Client: The target is a ribonuclease III domain-containing protein from Vampirovibrio.

Target sequence: MSEAADSAFHNLPHPRALAFLGDAVFELFLRELAVAQGLSQSRDLHDFTTRHAKASAQVALFHQLKPHLTEAELELVRQGRNVGVGTGRRSDQAAHRQATGLEALLGALALQQPSRLSELWALARPWLFNPPGAEG

Starting nanobody, numbered sequentially: QVQLQESGGGLVQAGGSLRLSCAASGSTSGILAMGWYRQAPGKQRELVAVISRIGTLYADSVKGRFTISRDNAKNTVYLQMDSLRPEDTAVYYCNADPGGYFGKQYWGQGTQVTVSS

Co-folded model of the target and the binder:
């Protein structure tokens, strides 16, 4: 079996466009988690998605996923980091670039490897989500 | 439809070990991840560990002491719990995640683990 075929991406858009798409992909994931938790008030839905969409939260998620990423996926993250725009303080700039890296990966997976994206979400979901307690 | 059956709980002294098992039956081919959560009295259910085809994640409080593993042939997930502490006392629940948007999560009935000092 060929490792290139298993990890390859084909004719991807520019990393900036991938991150643009990946931002929406991640937002959809967060909104689905918020709804799945039974949140219904606008304030609660907004607070949940905002908390987890912050660059620092995305950096933390990336560190949890990083050991499980392929070389091709790590390269996409690097490409996304390289096109990330940092504003504000230096520490905030690094977090924003890393978040752009994760978003570029998510965009690429959504376009070309949706089954792989689902596997990453299944691993990530417990990390971002406090499931309701058992009744009984 | 997926059914989960936990076993292996019980009473153990601090510093001791237990091994929990969770057998999955039914339509298991679509499951992307399985894991263990725990709930102590008066607390919210919290993640302990998750295992999938692509890897594992652990809560910080159990890293280095607990190990999650899977026997795909038996559709069974295990949680080896070493160096147990009284703070590990809880009902432990097995979880199965079919993935996808709005996917139904499957839960076992739970198994009690009690760690005495």
């Amino acid at each position: 079996m060929s490792e290139a075929a298993d990890s390859a991406f084909h004719n991807l858009p520019h990393p900036r466009a991938l991150a643009f798409l990946g931002d929406a992909v991640f937002e959809l994931f967060l909104r689905e988690l918020a709804v799945a938790q039974g949140l219904s008030q606008s304030r609660d839905l907004h607070d949940f998605t905002t908390r987890h969409a912050k660059a620092s939260a995305q950096v933390a998620l990336f560190h949890q996923l990083k050991p499980h990423l392929t070389e091709a996926e790590l390269e996409l993250v690097r490409q996304g980091r390289n096109v990330g725009v940092g504003t504000g303080r230096r520490s905030d700039q690094a977090a924003h670039r890393q978040a752009t890296g994760l978003e570029a990966l998510l965009g690429a997976l959504a376009l070309q490897q949706p089954s792989r994206l689902s596997e990453l979400w299944a691993l990530a979901r417990p990390w971002l989500f406090n499931p309701p307690g058992a009744e009984g | 439809q997926v059914q989960l059956q936990e076993s292996g709980g019980g009473l153990v002294q601090a510093g001791g070990s237990l091994r929990l098992s969770c057998a999955a039956s039914g339509s298991t081919s679509g499951i992307l991840a399985m894991g263990w959560y725990r709930q102590a009295p008066g607390k919210q259910r919290e993640l302990v560990a998750v295992i999938s085809r692509i890897g594992t994640l652990y809560a910080d409080s159990v890293k280095g002491r607990f190990t999650i593993s899977r026997d795909n042939a038996k559709n069974t997930v295990y949680l080896q719990m070493d160096s147990l502490r009284p703070e590990d006392t809880a009902v432990y629940y097995c979880n199965a995640d079919p993935g996808g948007y709005f996917g139904k999560q499957y839960w076992g009935q739970g198994t009690q683990v009690t760690v005495s000092s």

Consultant: Every structure and every effect of a sequence change discussed here is computed, not measured.

Client: The first step is G55L, in the binder's CDR2, where the glycine grazes the target's H68 and L123. How does it change affinity?

Consultant: It probably lowers it sharply, and no reliable pose emerges. Leucine may be too bulky here, or the loop may need a backbone shape that glycine adopts most easily. The starting design remains the baseline.

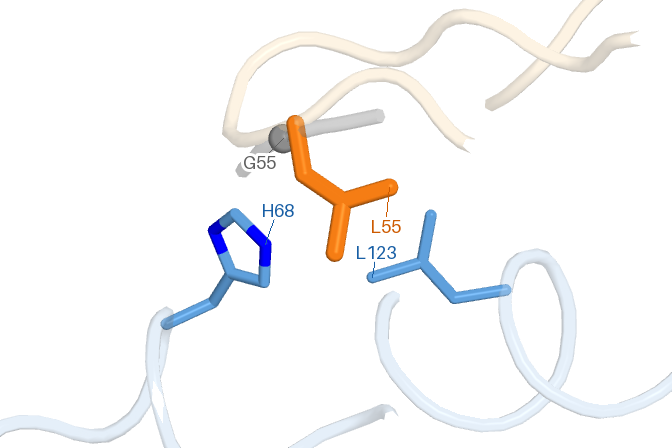
G55L beside the target's H68 and L123, with the old residue in gray, the new one in orange and target residues in blue. Each close-up shows one of several predicted models, with close polar atoms joined by dashes; only those that persist from model to model count as bonds in the text.

Client: Next door, I54 packs against the target's E119, L120 and L123, and its backbone hydrogen-bonds to H68. Does I54E compromise binding?

Consultant: Yes, severely, according to the prediction, and the pose becomes uncertain. Glutamate likely gives up hydrophobic packing against the two leucines while bringing a negative charge close to E119.

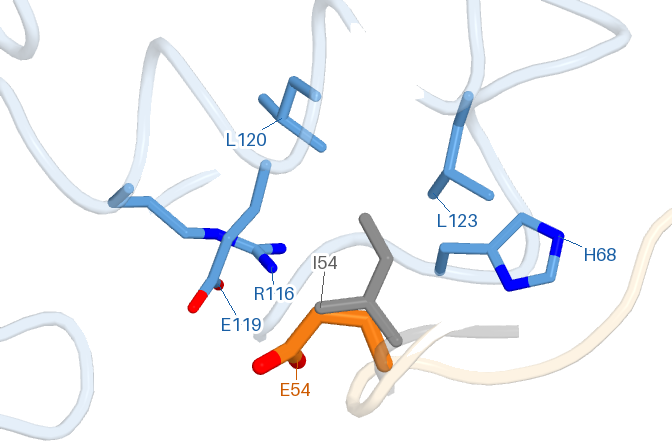
I54E with the target's H68, E119, L120 and L123.

Client: Suppose I54N were introduced at that same spot instead. What would happen?

Consultant: Binding would probably weaken, though less drastically, again without a dependable pose. Since a neutral polar residue also loses, charge is unlikely to be the whole story. This patch seems to want a hydrophobic side chain, so I54 stays.

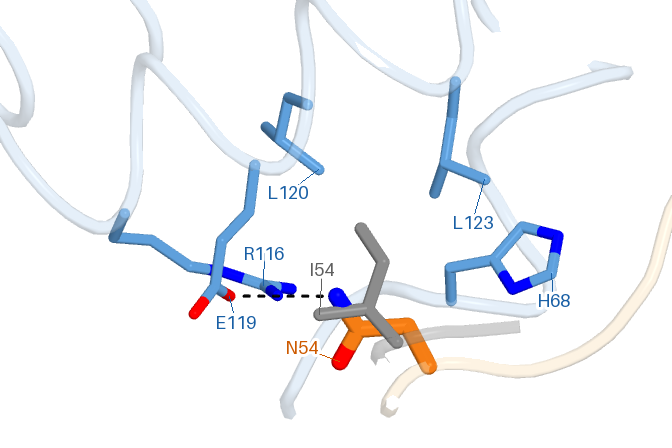
I54N with the target's H68, E119, L120 and L123.

Client: R53 in CDR2 forms a salt bridge with the target's E119. D97 in CDR3 forms one with the target's R125 and packs against it. Which direction does binding move with R53P/D97L?

Consultant: Downward, in the prediction, and the binder cannot be placed with confidence. Both charge pairs are removed, and proline may also distort CDR2. The loss can't be assigned to either mutation alone, and neither is kept.

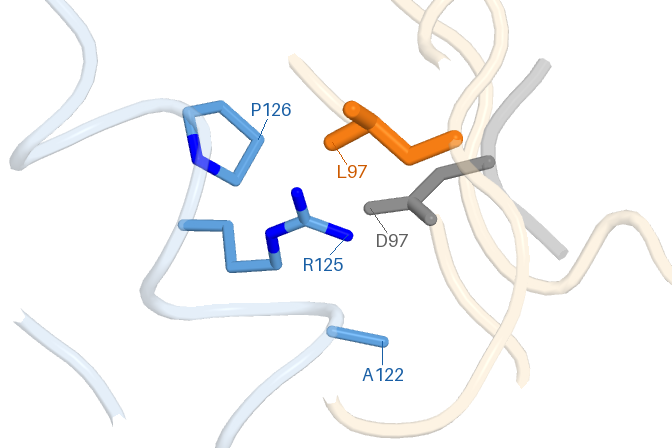
D97L near the target's A122, R125 and P126.

Client: A59 in CDR2 just brushes the target's W127. After A59V, how well does the nanobody bind?

Consultant: Probably about as well as before. The valine makes no lasting target contact, although framework R45 picks up packing against the target's P131. Position 59 seems peripheral, and the baseline is unchanged.

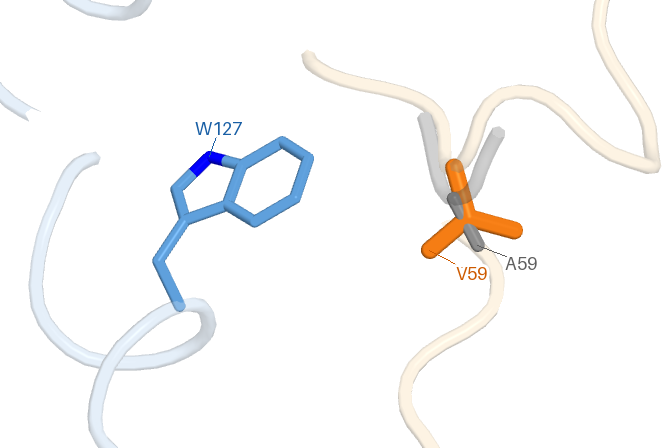
A59V near the target's W127.

Client: G100 in CDR3 has only a glancing contact with the target's R125. Does G100E leave binding unchanged?

Consultant: Yes, it is predicted to stay about level. Glutamate could in principle pair with arginine, but this one finds no steady partner and may simply face solvent. It isn't carried forward.

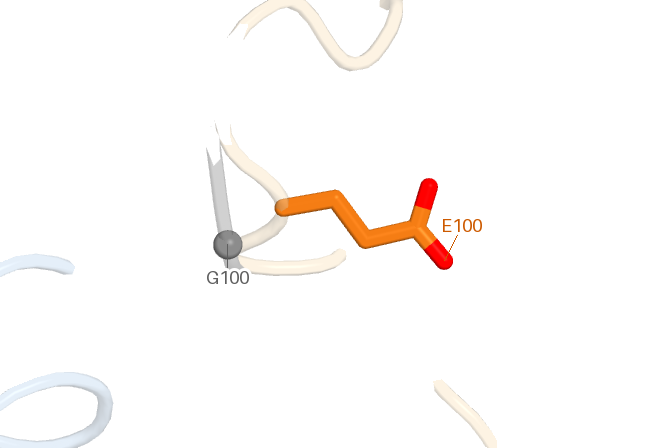
G100E, with no target residue near enough to be drawn.

Client: Also in CDR3, Y101 rests against the target's E32, and Q105 grazes the target's R125. What does Y101L/Q105N do to affinity?

Consultant: It probably leaves it much the same. L101 packs against the target's L28 and F29 instead, while N105 still only skims R125. One modest contact may have been traded for another, and the baseline stands.

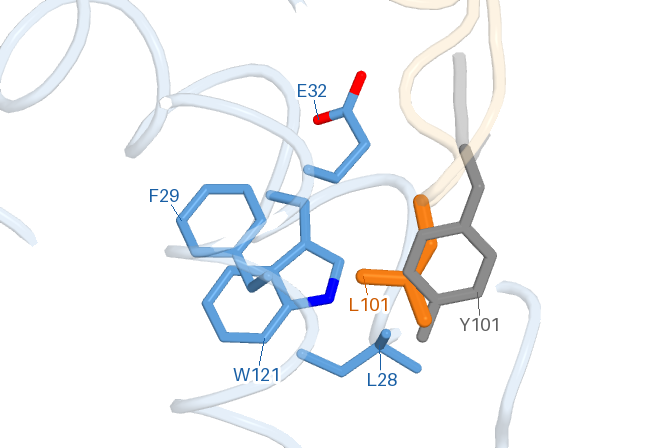
Y101L with the target's L28, F29, E32 and W121.

Client: T56 in CDR2 hydrogen-bonds through its backbone to the target's H68. Does T56R compromise binding relative to the baseline?

Consultant: No, the prediction roughly matches it. Arginine keeps the same hydrogen bond, which makes sense for an interaction that doesn't use the side chain. With nothing gained, threonine remains.

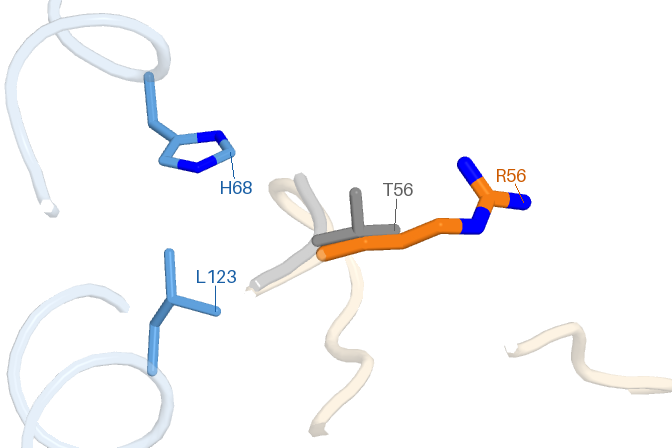
T56R beside the target's H68 and L123.

Client: A33 in CDR1 packs against the target's A122. What would happen with A33W?

Consultant: Binding would probably weaken a great deal, and no trustworthy pose is found. Two alanines in contact suggest a close approach to the target's helix, with little room for a tryptophan ring. The alanine stays.

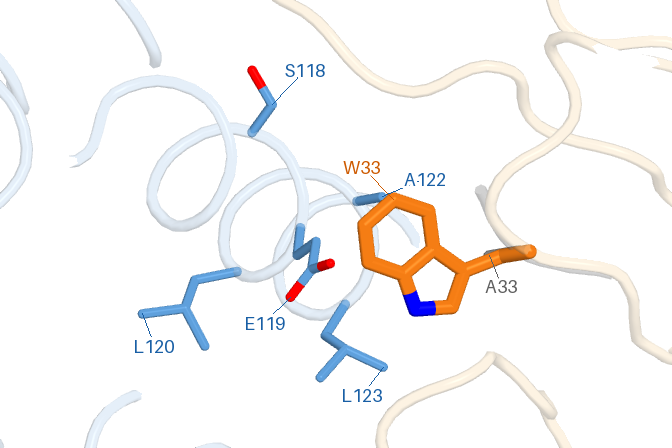
A33W with the target's S118, E119, A122 and L123.

Client: P98 in CDR3 has no consistent contact with the target. Which way does binding move with P98K?

Consultant: Upward, by the prediction. The lysine has no consistent contact either, so the contacts don't explain the gain. Replacing proline might let CDR3 settle differently, but that is conjecture. P98K joins the baseline.

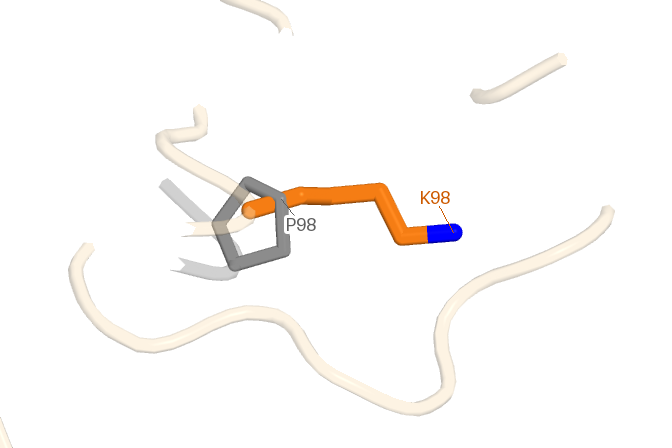
P98K, with no target residue within drawing range.

Client: S52 in CDR2 lightly touches the target's L123. How well does the nanobody bind after S52D?

Consultant: Probably far less well, and its placement becomes unreliable. A carboxylate beside a leucine may be costly to strip of water, or it may disturb the loop that presents I54. The serine is retained.

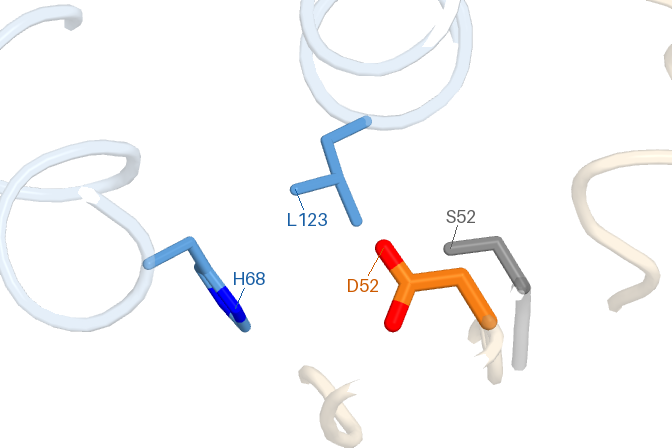
S52D near the target's H68 and L123.

Client: In the current baseline, L57 in CDR2 lies against the target's H68, L123 and W127. Does L57R leave binding unchanged?

Consultant: No, predicted binding goes down. The arginine still packs on L123 and W127, and adds hydrogen bonds to the target's Q64 and the backbone of L123, but it loses the H68 contact. The new bonds apparently don't repay the cost of putting a charge on a largely hydrophobic patch, so leucine stays.

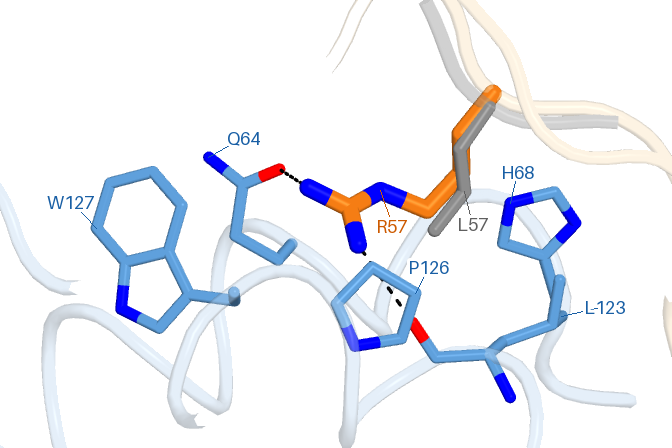
L57R with the target's Q64, H68, L123 and W127.

Client: In CDR1, L32 packs against the target's S118 and A122, and A33 now only brushes A122. How does L32S/A33W change affinity?

Consultant: It probably lowers it steeply, with no convincing pose. A33W was already heavily penalized alone, and a smaller neighbor doesn't rescue it. That leaves the effect of L32S itself unknown. Both are dropped.

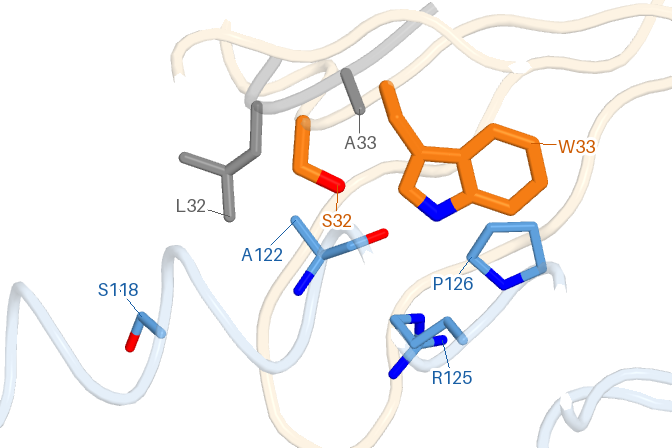
L32S/A33W with the target's S118, A122, R125 and P126.

Client: In CDR3, Y101 now sits against the target's L28, and F102 against the target's E32. Does Y101E/F102Y compromise binding?

Consultant: No, it is a predicted improvement. E101 makes no steady contact, while Y102 keeps an aromatic ring on E32. Elsewhere, framework Q39 gains packing against the target's G133, and T56 loses its backbone bond to H68. Tyrosine's hydroxyl may suit an acidic neighbor, but neither mutation can be credited separately. Both enter the baseline alongside P98K.

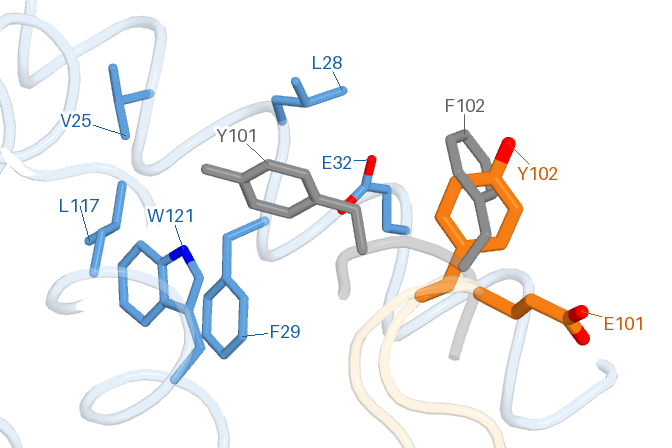
Y101E/F102Y with the target's L28, F29, E32 and W121.

Client: That leaves T56 in only slight contact with the target's H68. Suppose T56D were introduced. What then?

Consultant: Binding would likely improve. Aspartate also only skims H68, and Q39 loses its packing on G133, so the contacts offer no clear explanation. Arginine was tolerated here on an earlier baseline, which argues against a strict need for negative charge. T56D is carried forward.

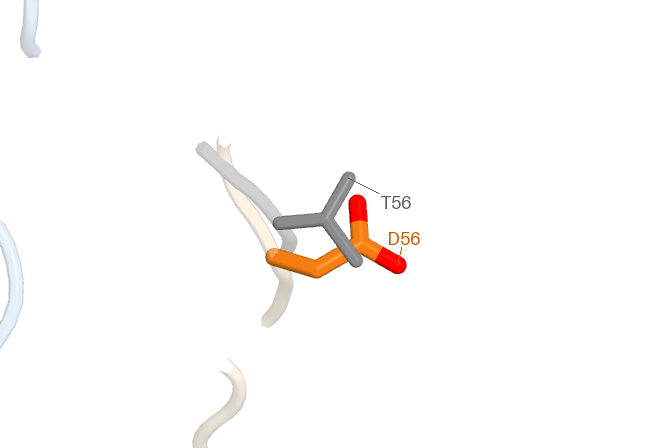
T56D, with no target residue close enough to appear.

Client: N95, at the base of CDR3, makes no steady contact with the target. Which direction does binding move with N95E?

Consultant: Sharply downward, in the prediction. E95 forms a salt bridge with the target's R125, but the pose shifts. A33 regains packing on A122, and I54 its backbone bond to H68. Meanwhile, framework Y37 and R45 lose their packing on the target's P131, and R45 loses a hydrogen bond to the backbone of P132. The new charge pair seems to come at the expense of the framework's hold on that loop, so N95 stays.

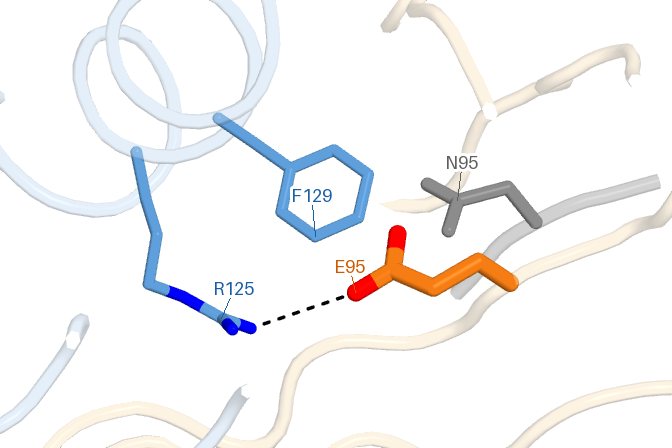
N95E near the target's R125 and F129.

Client: Which design comes out best overall?

Consultant: The one carrying T56D/P98K/Y101E/F102Y. It is predicted to bind far better than the starting nanobody, with a confidently modelled interface.

Final sequence: QVQLQESGGGLVQAGGSLRLSCAASGSTSGILAMGWYRQAPGKQRELVAVISRIGDLYADSVKGRFTISRDNAKNTVYLQMDSLRPEDTAVYYCNADKGGEYGKQYWGQGTQVTVSS

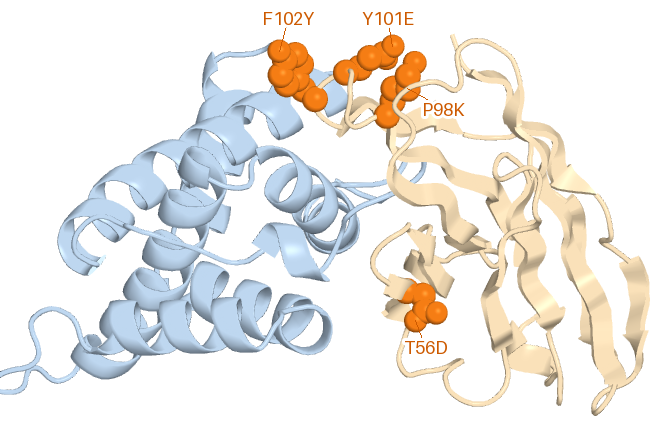
The whole final complex, with the target in pale blue, the binder in pale orange and the side chains that differ from the start as orange spheres.

Client: So what does this target want from a binder?

Consultant: The predictions favor hydrophobic side chains against its helical surface from S118 to W127. The best evidence is for the binder's I54, on L120 and L123, and L57, on L123 and W127. The binder's L32, L47 and V50 extend that packing. Two salt bridges accompany it, from binder R53 to target E119 and from binder D97 to target R125, though they were only removed together. An aromatic residue at binder position 102 rests on the target's E32.

The framework contributes too. Y37, R45 and W107 pack against the target's loop around F129, P131 and P132, while Q39, Q44 and R45 hydrogen-bond to that loop's backbone.

The predictions disfavor bulk at binder positions 33 and 55, polar or charged replacements at 54 and 57, and acids at 52 and 95. An added salt bridge or hydrogen bond is no guarantee of a gain. They favor keeping the central packing intact and varying its edges, as at 56, 98, 101 and 102, where the computed improvements arise even though the contacts explain little of them.